A serine on a helix of the target, a bacterial restriction endonuclease, sits in the middle of the site, with a leucine and a glutamate one turn away and a loop and a strand close by. The binder facing it is a nanobody. Every structure and binding change described here comes from a computer model that evaluates predicted interfaces, and none is measured.

Target, possibly one domain of the enzyme: MTYDNFKNSLNGRIFGDDLNYEILETVLKNPKRYIGLFRITNAKTKLIQNLTQSCEIKFGDFLEEILTKYIEEMGYKNLEKNIGKDEKGKMLSADQVFEKDDKIYLIEQKVRDDHDSTKKRGQYANLIKKIHCLKTNFPNKKINASMWFSDDGLKKNKNYYLEEISLNTDKDVEISLFYGKEIFKILFNREDIWNELVTHLKQNKAERSNEILSIPDFDTSDEILKALHKLKVKCPKLIKELTSNKPDFVEIRKELFPTGKNLQGL

Starting nanobody: DVQLVESGGGVVQPGGSLRLSCVASGYTFSSYAMGWYRQAPGKEREKVAHISLSGRTNYADSAKGRFTISRDESKNTVYLQMNSLRPEDTAAYYCRAINAQISRSYWGQGTLVTVSS

Structure prediction before any mutation:
């Protein structure tokens, strides 16, 4: 895919217009988390922390979306990602599910293989649940399931996953573990697509190399004014509380809306 | 590519023993889980025994207590020791190698085991 299409998808998911609305909603639903004498940092600093965490989650969602597009470009047929329900009735969604040559492919993806050893058992158990759902939906087809960590910088639980995978005896199911480029090189035989992805990510980072993550001025910025009006339509109760005499909201206004410019006419 | 060559099959009387061998070449043996499967005429291929990367074993109910899977890393070989053989054990026996890091499993050509009087 072109860099322009890649860039538009990445920026639209992570830095899209809904970000300012989400920030406002988060503050107004729980103002006491951002104020008070026993918070050493101001409300704006706490918001930057929350924004950083939200951006990392959205980046994971972007990587899922972009791989789905690359899978189609490589000549596979993407399938419905809602694959059914588990034994407790909870909906199961695949990160990637696709087909070619009478074989069903499943990819479960994460960015990093990190230090949280309790999560490793849950991650593998979820993969197995999704394989069982696919066997039910496609009883006469072979299944190729992969666990993929897109950042190969940490491989903390590699030996655990390899041992668990090595216990699989079902002749109709193959389960594989991949880090970084390995899935493109080995599963897809398209390492060129990995190289393109890396080039696009590098170019996007270079274009933002001097960016300091910041929040628009709540008191005076047009971006926040637009988001306040959107919130007034979608959740008028929160706007009523923001303008109320409740102590928490009085303090939030002092910190984030000191002149009240953007609050005029709400 | 991985190549698997089975040997040790033959004709044996009920109650007898056989030792099957599967020699692997063209790969790092320690990266593979290994298994033995069998297929009787007119039936589907079924698991008999399995050994993981760490040496953990798993057996079909029909094989428990009579068959033992083992691996010798120095010889790139997996074995199936079959004791107390029965006519129902008559089948073609296949070695399987499974590698999670290359998304592949491989099968040998098979060795025939016949248990008859």
């Amino acid at each position: 895919m072109t860099y322009d299409n890649f860039k538009n998808s990445l920026n639209g998911r992570i830095f899209g217009d809904d970000l300012n609305y989400e920030i406002l909603e988060t503050v107004l639903k729980n103002p006491k988390r951002y104020i008070g004498l026993f918070r050493i940092t101001n409300a704006k600093t706490k918001l930057i922390q929350n924004l950083t965490q939200s951006c990392e989650i959205k980046f994971g969602d972007f990587l899922e979306e972009i791989l789905t597009k690359y899978i189609e470009e490589m000549g596979y047929k993407n399938l419905e990602k809602n694959i059914g329900k588990d034994e407790k009735g909870k909906m199961l969604s695949a990160d990637q599910v696709f087909e070619k040559d009478d074989k069903i492919y499943l990819i479960e993806q994460k960015v990093r293989d990190d230090h949280d050893s309790t999560k490793k058992r849950g991650q593998y158990a979820n993969l197995i649940k999704k394989i069982h759902c696919l066997k039910t939906n496609f009883p006469n087809k072979k299944i190729n399931a992969s666990m993929w960590f897109s950042d190969d910088g940490l491989k903390k639980n590699k030996n655990y996953y390899l041992e668990e995978i090595s216990l699989n005896t079902d002749k109709d199911v193959e389960i594989s573990l991949f880090y970084g480029k390995e899935i493109f090189k080995i599963l897809f035989n398209r390492e060129d697509i990995w190289n393109e992805l890396v080039t696009h990510l590098k170019q996007n980072k270079a274009e933002r190399s001097n960016e300091i993550l910041s929040i628009p001025d709540f008191d005076t910025s047009d971006e926040i004014l637009k988001a306040l009006h959107k919130l007034k339509v979608k959740c008028p109760k929160l706007i009523k509380e923001l303008t109320s005499n409740k102590p928490d909201f009085v303090e939030i206004r002092k910190e984030l809306f000191p002149t009240g410019k953007n609050l005029q006419g709400l | 590519d991985v190549q698997l060559v089975e040997s040790g099959g033959g004709v044996v009387q009920p109650g007898g023993s056989l030792r099957l061998s599967c020699v692997a070449s063209g790969y790092t043996f320690s990266s593979y889980a290994m298994g033995w499967y069998r297929q009787a005429p007119g039936k589907e291929r079924e698991k008999v025994a399995h050994i993981s990367l760490s040496g953990r074993t798993n057996y079909a109910d029909s094989a428990k207590g009579r068959f033992t899977i083992s691996r010798d890393e120095s010889k790139n070989t997996v074995y199936l020791q079959m004791n107390s053989l029965r006519p129902e054990d008559t089948a073609a026996y296949y070695c399987r190698a499974i590698n999670a890091q290359i998304s592949r499993s491989y099968w040998g050509q098979g060795t025939l085991v016949t248990v008859s009087s």

Residues are numbered sequentially along each chain, without an antibody numbering scheme. The serine is the target's S166, and its neighbours are L162 and E163. At the start, the binder's CDR2 lies along their helix, CDR3 reaches the strand around target S176, and the framework meets the loop at target T169. Each step modifies the baseline, the leading design at that point.

What does A100→W do in the binder's CDR3?

Prediction: Computed binding goes down sharply. A100 rests against target I165, while its backbone hydrogen-bonds to target S176 and L177. With tryptophan, the model finds no reliable way to place the binder. The large ring probably needs more room than this junction of helix and strand offers.

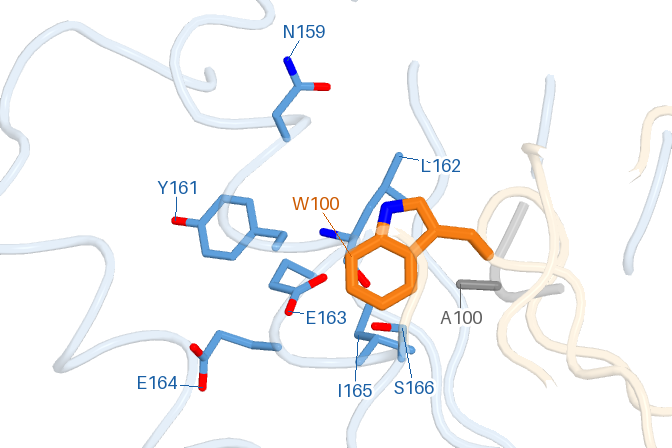
A100→W is overlaid on the baseline pose near target L162, I165 and S166, with the old side chain gray, the new one orange and target residues blue. These views use one predicted model apiece and draw its polar contacts as dashes; the description keeps to bonds found in a majority of the models.

How does the binder respond to A33→Q in CDR1?

Prediction: It becomes a much poorer predicted binder. The methyl group of A33 lies against target S166, and the glutamine variant has no dependable bound arrangement. Glutamine can hydrogen-bond to a serine, but it is likely too long for such a close approach.

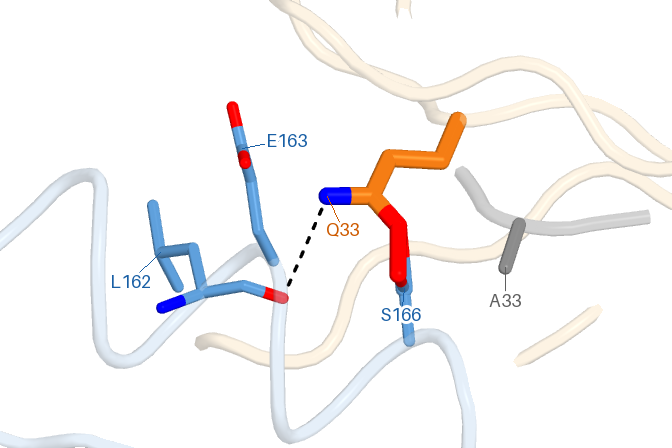
A33→Q is shown beside target L162, E163 and S166.

What happens with H50→V in CDR2?

Prediction: The variant scores far below the baseline. Binder H50 hydrogen-bonds to the backbone of target S166 and leans on T169. Valine is shorter and has no polar group to make that bond, which may be why its placement on the target becomes uncertain.

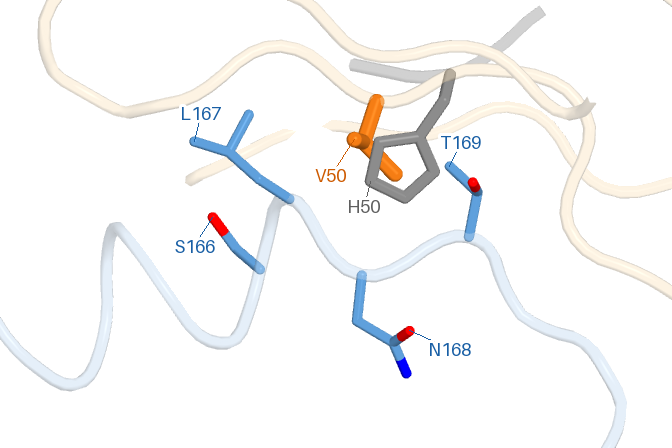
H50→V appears with target S166, L167, N168 and T169.

And L53→E, further along CDR2?

Prediction: This change is predicted to be very harmful. Binder L53 covers target L162 and S166, and its backbone hydrogen-bonds to S166. No trustworthy complex emerges with glutamate. A plausible cause is that it replaces a greasy contact with a negative charge, close to the target's own acidic E163.

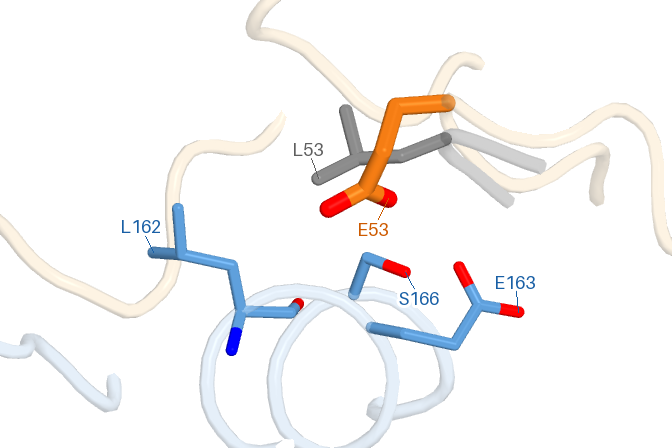
L53→E is laid onto the baseline pose next to target L162, E163 and S166.

What about L53→H at the same position?

Prediction: Histidine comes out far behind in the prediction. The leucine's fit against target L162 and S166 again gives way to an unresolved placement. Histidine is usually neutral, so negative charge is unlikely to be the whole explanation at this position. A nonpolar side chain seems to suit it better.

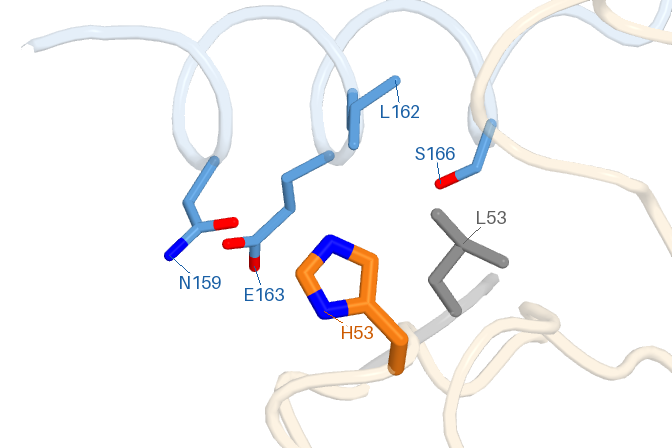
L53→H is drawn among target N159, L162, E163 and S166.

What comes of pairing N58→Q/N99→L, in CDR2 and CDR3?

Prediction: Computed binding goes up, and the pair enters the baseline. Neither asparagine holds a steady contact with the target. Q58, longer by one carbon, hydrogen-bonds to the backbone of target L167, while L99 still has no lasting contact. Elsewhere, binder K47 gains a hydrogen bond to target T169, and binder Q101 gains one to target E182. The glutamine's reach is an appealing explanation, but the two changes arrive together, so neither can take the credit alone.

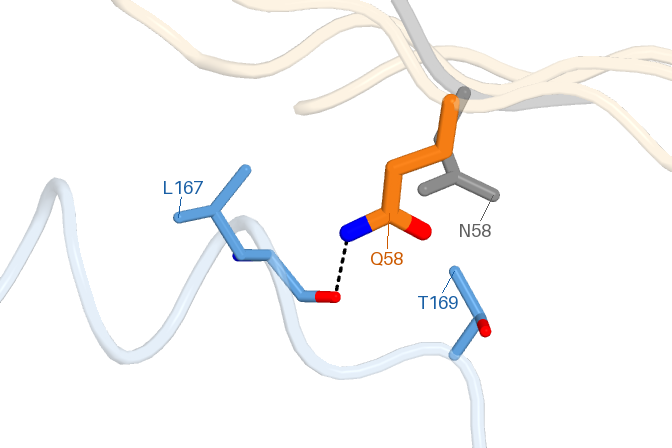
N58→Q is shown with target L167 and T169.

How does A33→V/S54→Y fare, across CDR1 and CDR2?

Prediction: It scores well below the baseline, by a wide margin. Binder A33 touches target S166, and binder S54 hydrogen-bonds to target E163 through both side chain and backbone. With both enlarged, the model cannot settle on a complex. Crowding at position 33 would agree with the glutamine result, though the tyrosine could also be responsible.

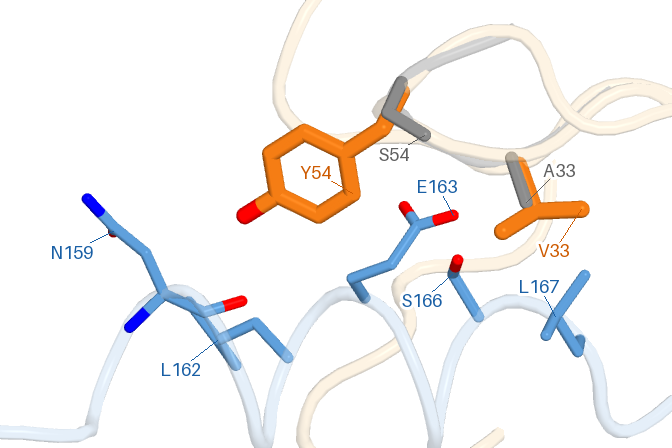
A33→V/S54→Y is superimposed on the baseline pose near target L162, E163, S166 and L167.

What follows from R96→L/A100→L in CDR3?

Prediction: The pair is predicted to be severely harmful. In this baseline, binder R96 only grazes target T169, and binder A100 sits against target S166. The variant has no reliable position on the target. As with tryptophan, extra bulk at 100 may be the trouble, but the loss of the arginine cannot be separated from it.

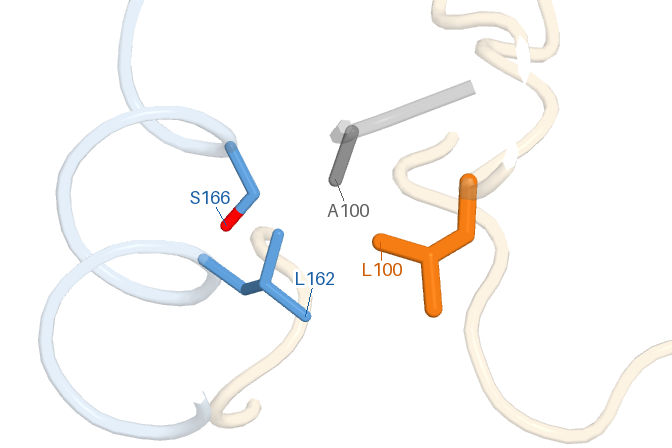
A100→L is overlaid on the baseline pose beside target L162 and S166.

What is the effect of Q58→A in CDR2?

Prediction: Computed binding drops steeply. Alanine cannot make the glutamine's hydrogen bond to the backbone of target L167, and it finds no other steady contact. Binder K47 also loses its bond to target T169, and binder L53 its backbone bond to target S166. New contacts from binder I102 and S103 to the target strand apparently do not compensate. This suggests that a long polar side chain at 58 helps seat the binder on the helix and loop.

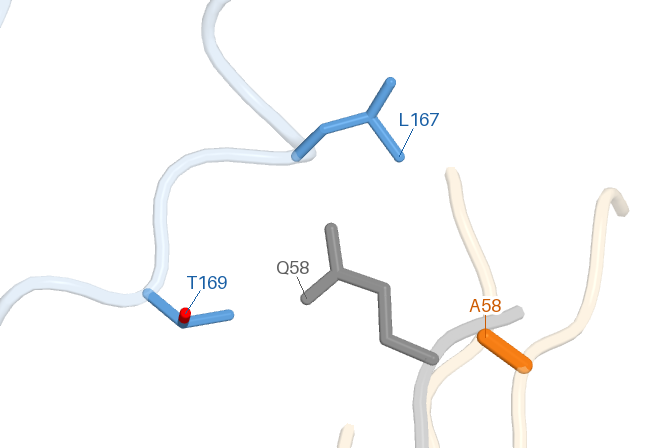
Q58→A appears next to target L167 and T169.

Where does I102→T in CDR3 leave the design?

Prediction: It comes out ahead in the prediction and becomes the baseline. The isoleucine touches target I186, whereas the threonine lies against target F178. Nearby, binder A100 shifts from target S166 to L162, and binder Q101 gives up its contact with L162. Threonine keeps the branched shape while being smaller and more polar, which may let the loop settle differently. The contacts alone do not clearly explain the gain.

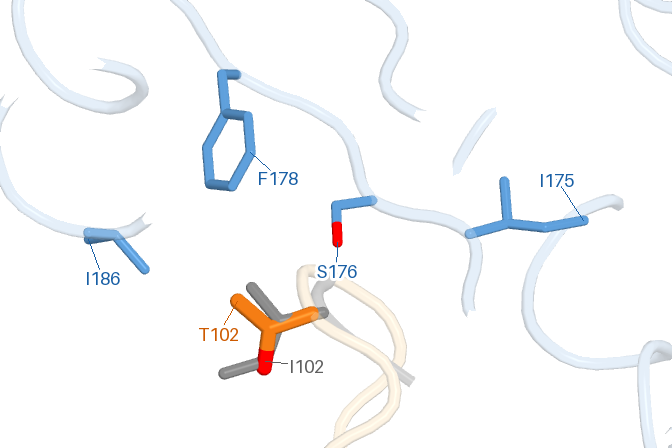
I102→T is drawn with target I175, S176, F178 and I186.

What do the aromatic changes L53→F/Q101→Y bring to CDR2 and CDR3?

Prediction: They give a far poorer predicted binder. Binder L53 lies on target L162 and S166, while binder Q101 hydrogen-bonds to target E182 and the backbone of L177. With both rings present, the binding arrangement is uncertain. Phenylalanine may be the wrong shape for the leucine's place, and tyrosine may not reproduce the amide's bonds. Either change could account for the loss.

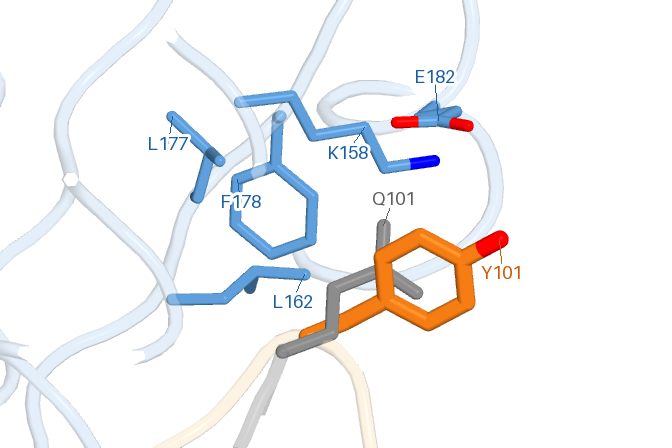
Q101→Y is shown near target L162, L177, F178 and E182.

How does S52→L in CDR2 compare?

Prediction: It falls far behind in the prediction. Binder S52 hydrogen-bonds to target E163 and nestles against S166 and L167. Leucine yields no credible placement, probably because it removes the hydroxyl and adds bulk where the two proteins are already close.

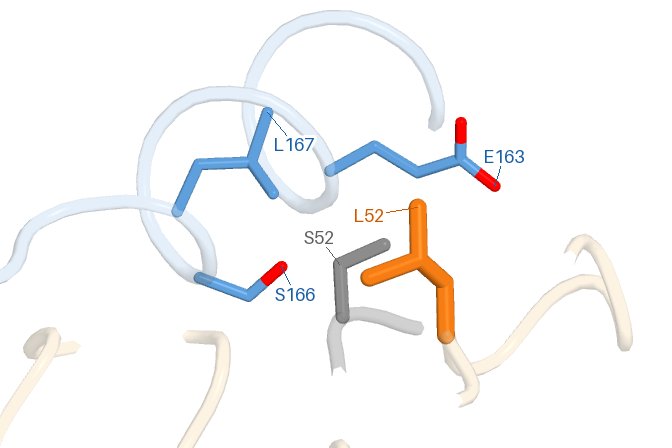
S52→L appears beside target E163, S166 and L167.

What results from S54→L/I98→K, in CDR2 and CDR3?

Prediction: The pair is predicted to be helpful and is carried forward. Binder L54 loses the serine's side-chain bond to target E163, but keeps the backbone bond and lies against that glutamate. Binder I98 has no steady contact, whereas K98 extends its amino group to the backbone of target N168. The contact between binder T102 and target F178 disappears. Either change may drive the gain, but position 54 evidently can do without a hydroxyl in this setting.

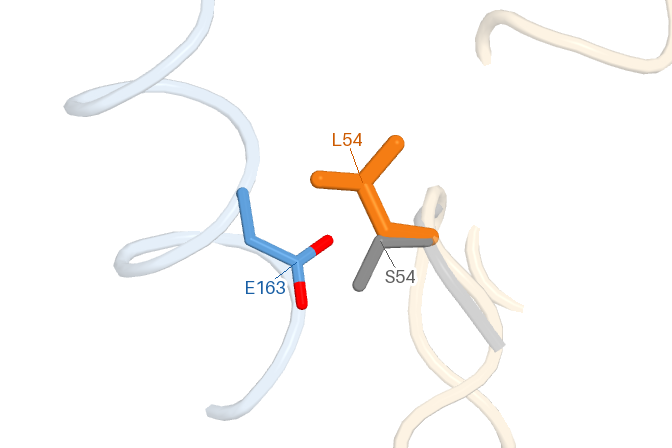
S54→L is drawn with target E163.

What does L53→I do in CDR2?

Prediction: It is predicted to be harmless, scoring about level with the baseline, which keeps its leucine. Isoleucine still covers target L162 and S166 and retains the backbone hydrogen bond to S166. It touches E163 but loses the leucine's backbone bond to it. Alongside the other variants here, this points to a preference for a medium-sized aliphatic side chain.

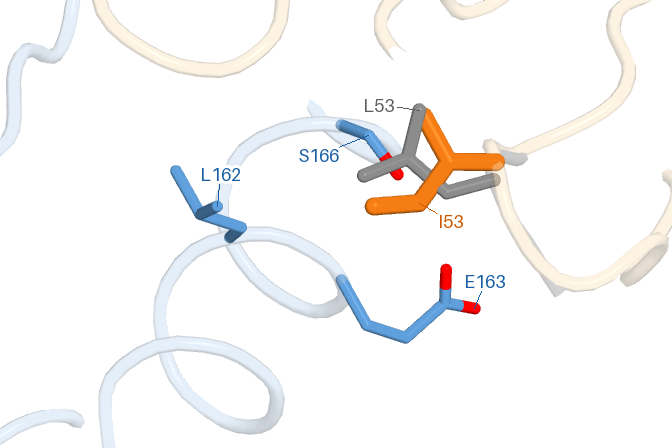
L53→I is shown with target L162, E163 and S166.

The best design overall carries S54→L/N58→Q/I98→K/N99→L/I102→T. It is a far better predicted binder than the starting nanobody, and its interface is modelled with confidence.

Final nanobody: DVQLVESGGGVVQPGGSLRLSCVASGYTFSSYAMGWYRQAPGKEREKVAHISLLGRTQYADSAKGRFTISRDESKNTVYLQMNSLRPEDTAAYYCRAKLAQTSRSYWGQGTLVTVSS

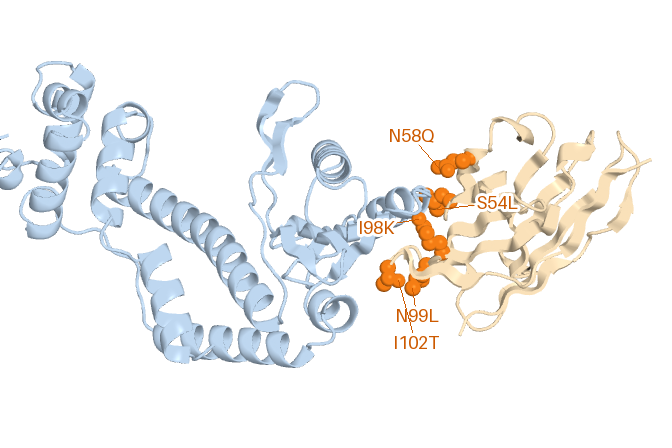
The whole final complex has the target in pale blue and the binder in pale orange, with side chains that differ from the start as orange spheres.

What, then, does this target want from a binder?

The predictions favor a close fit along the target helix from L162 to L167. That means alanine at binder positions 33 and 100, a small hydrogen-bonding serine at 52, and leucine or isoleucine at 53 to cover target L162 and S166. Binder R56, never varied, forms salt bridges with target E163 and E164, while position 54 accepts a leucine against E163.

Around this core, the predictions favor polar side chains that reach the target's backbone: binder H50 to S166, Q58 to L167 and Q101 to L177, with Q101 also bonding to E182. Binder K98 reaches target N168 in the same way, though its own contribution is not isolated. At binder position 102, beside the target strand, threonine is preferred to isoleucine.

The changes to avoid, on these predictions, are added bulk at binder 33, 52 or 100, an acidic or polar residue at 53, and a short nonpolar residue at 50 or 58. Aromatic replacements at 53 and 101 are disfavored as a pair.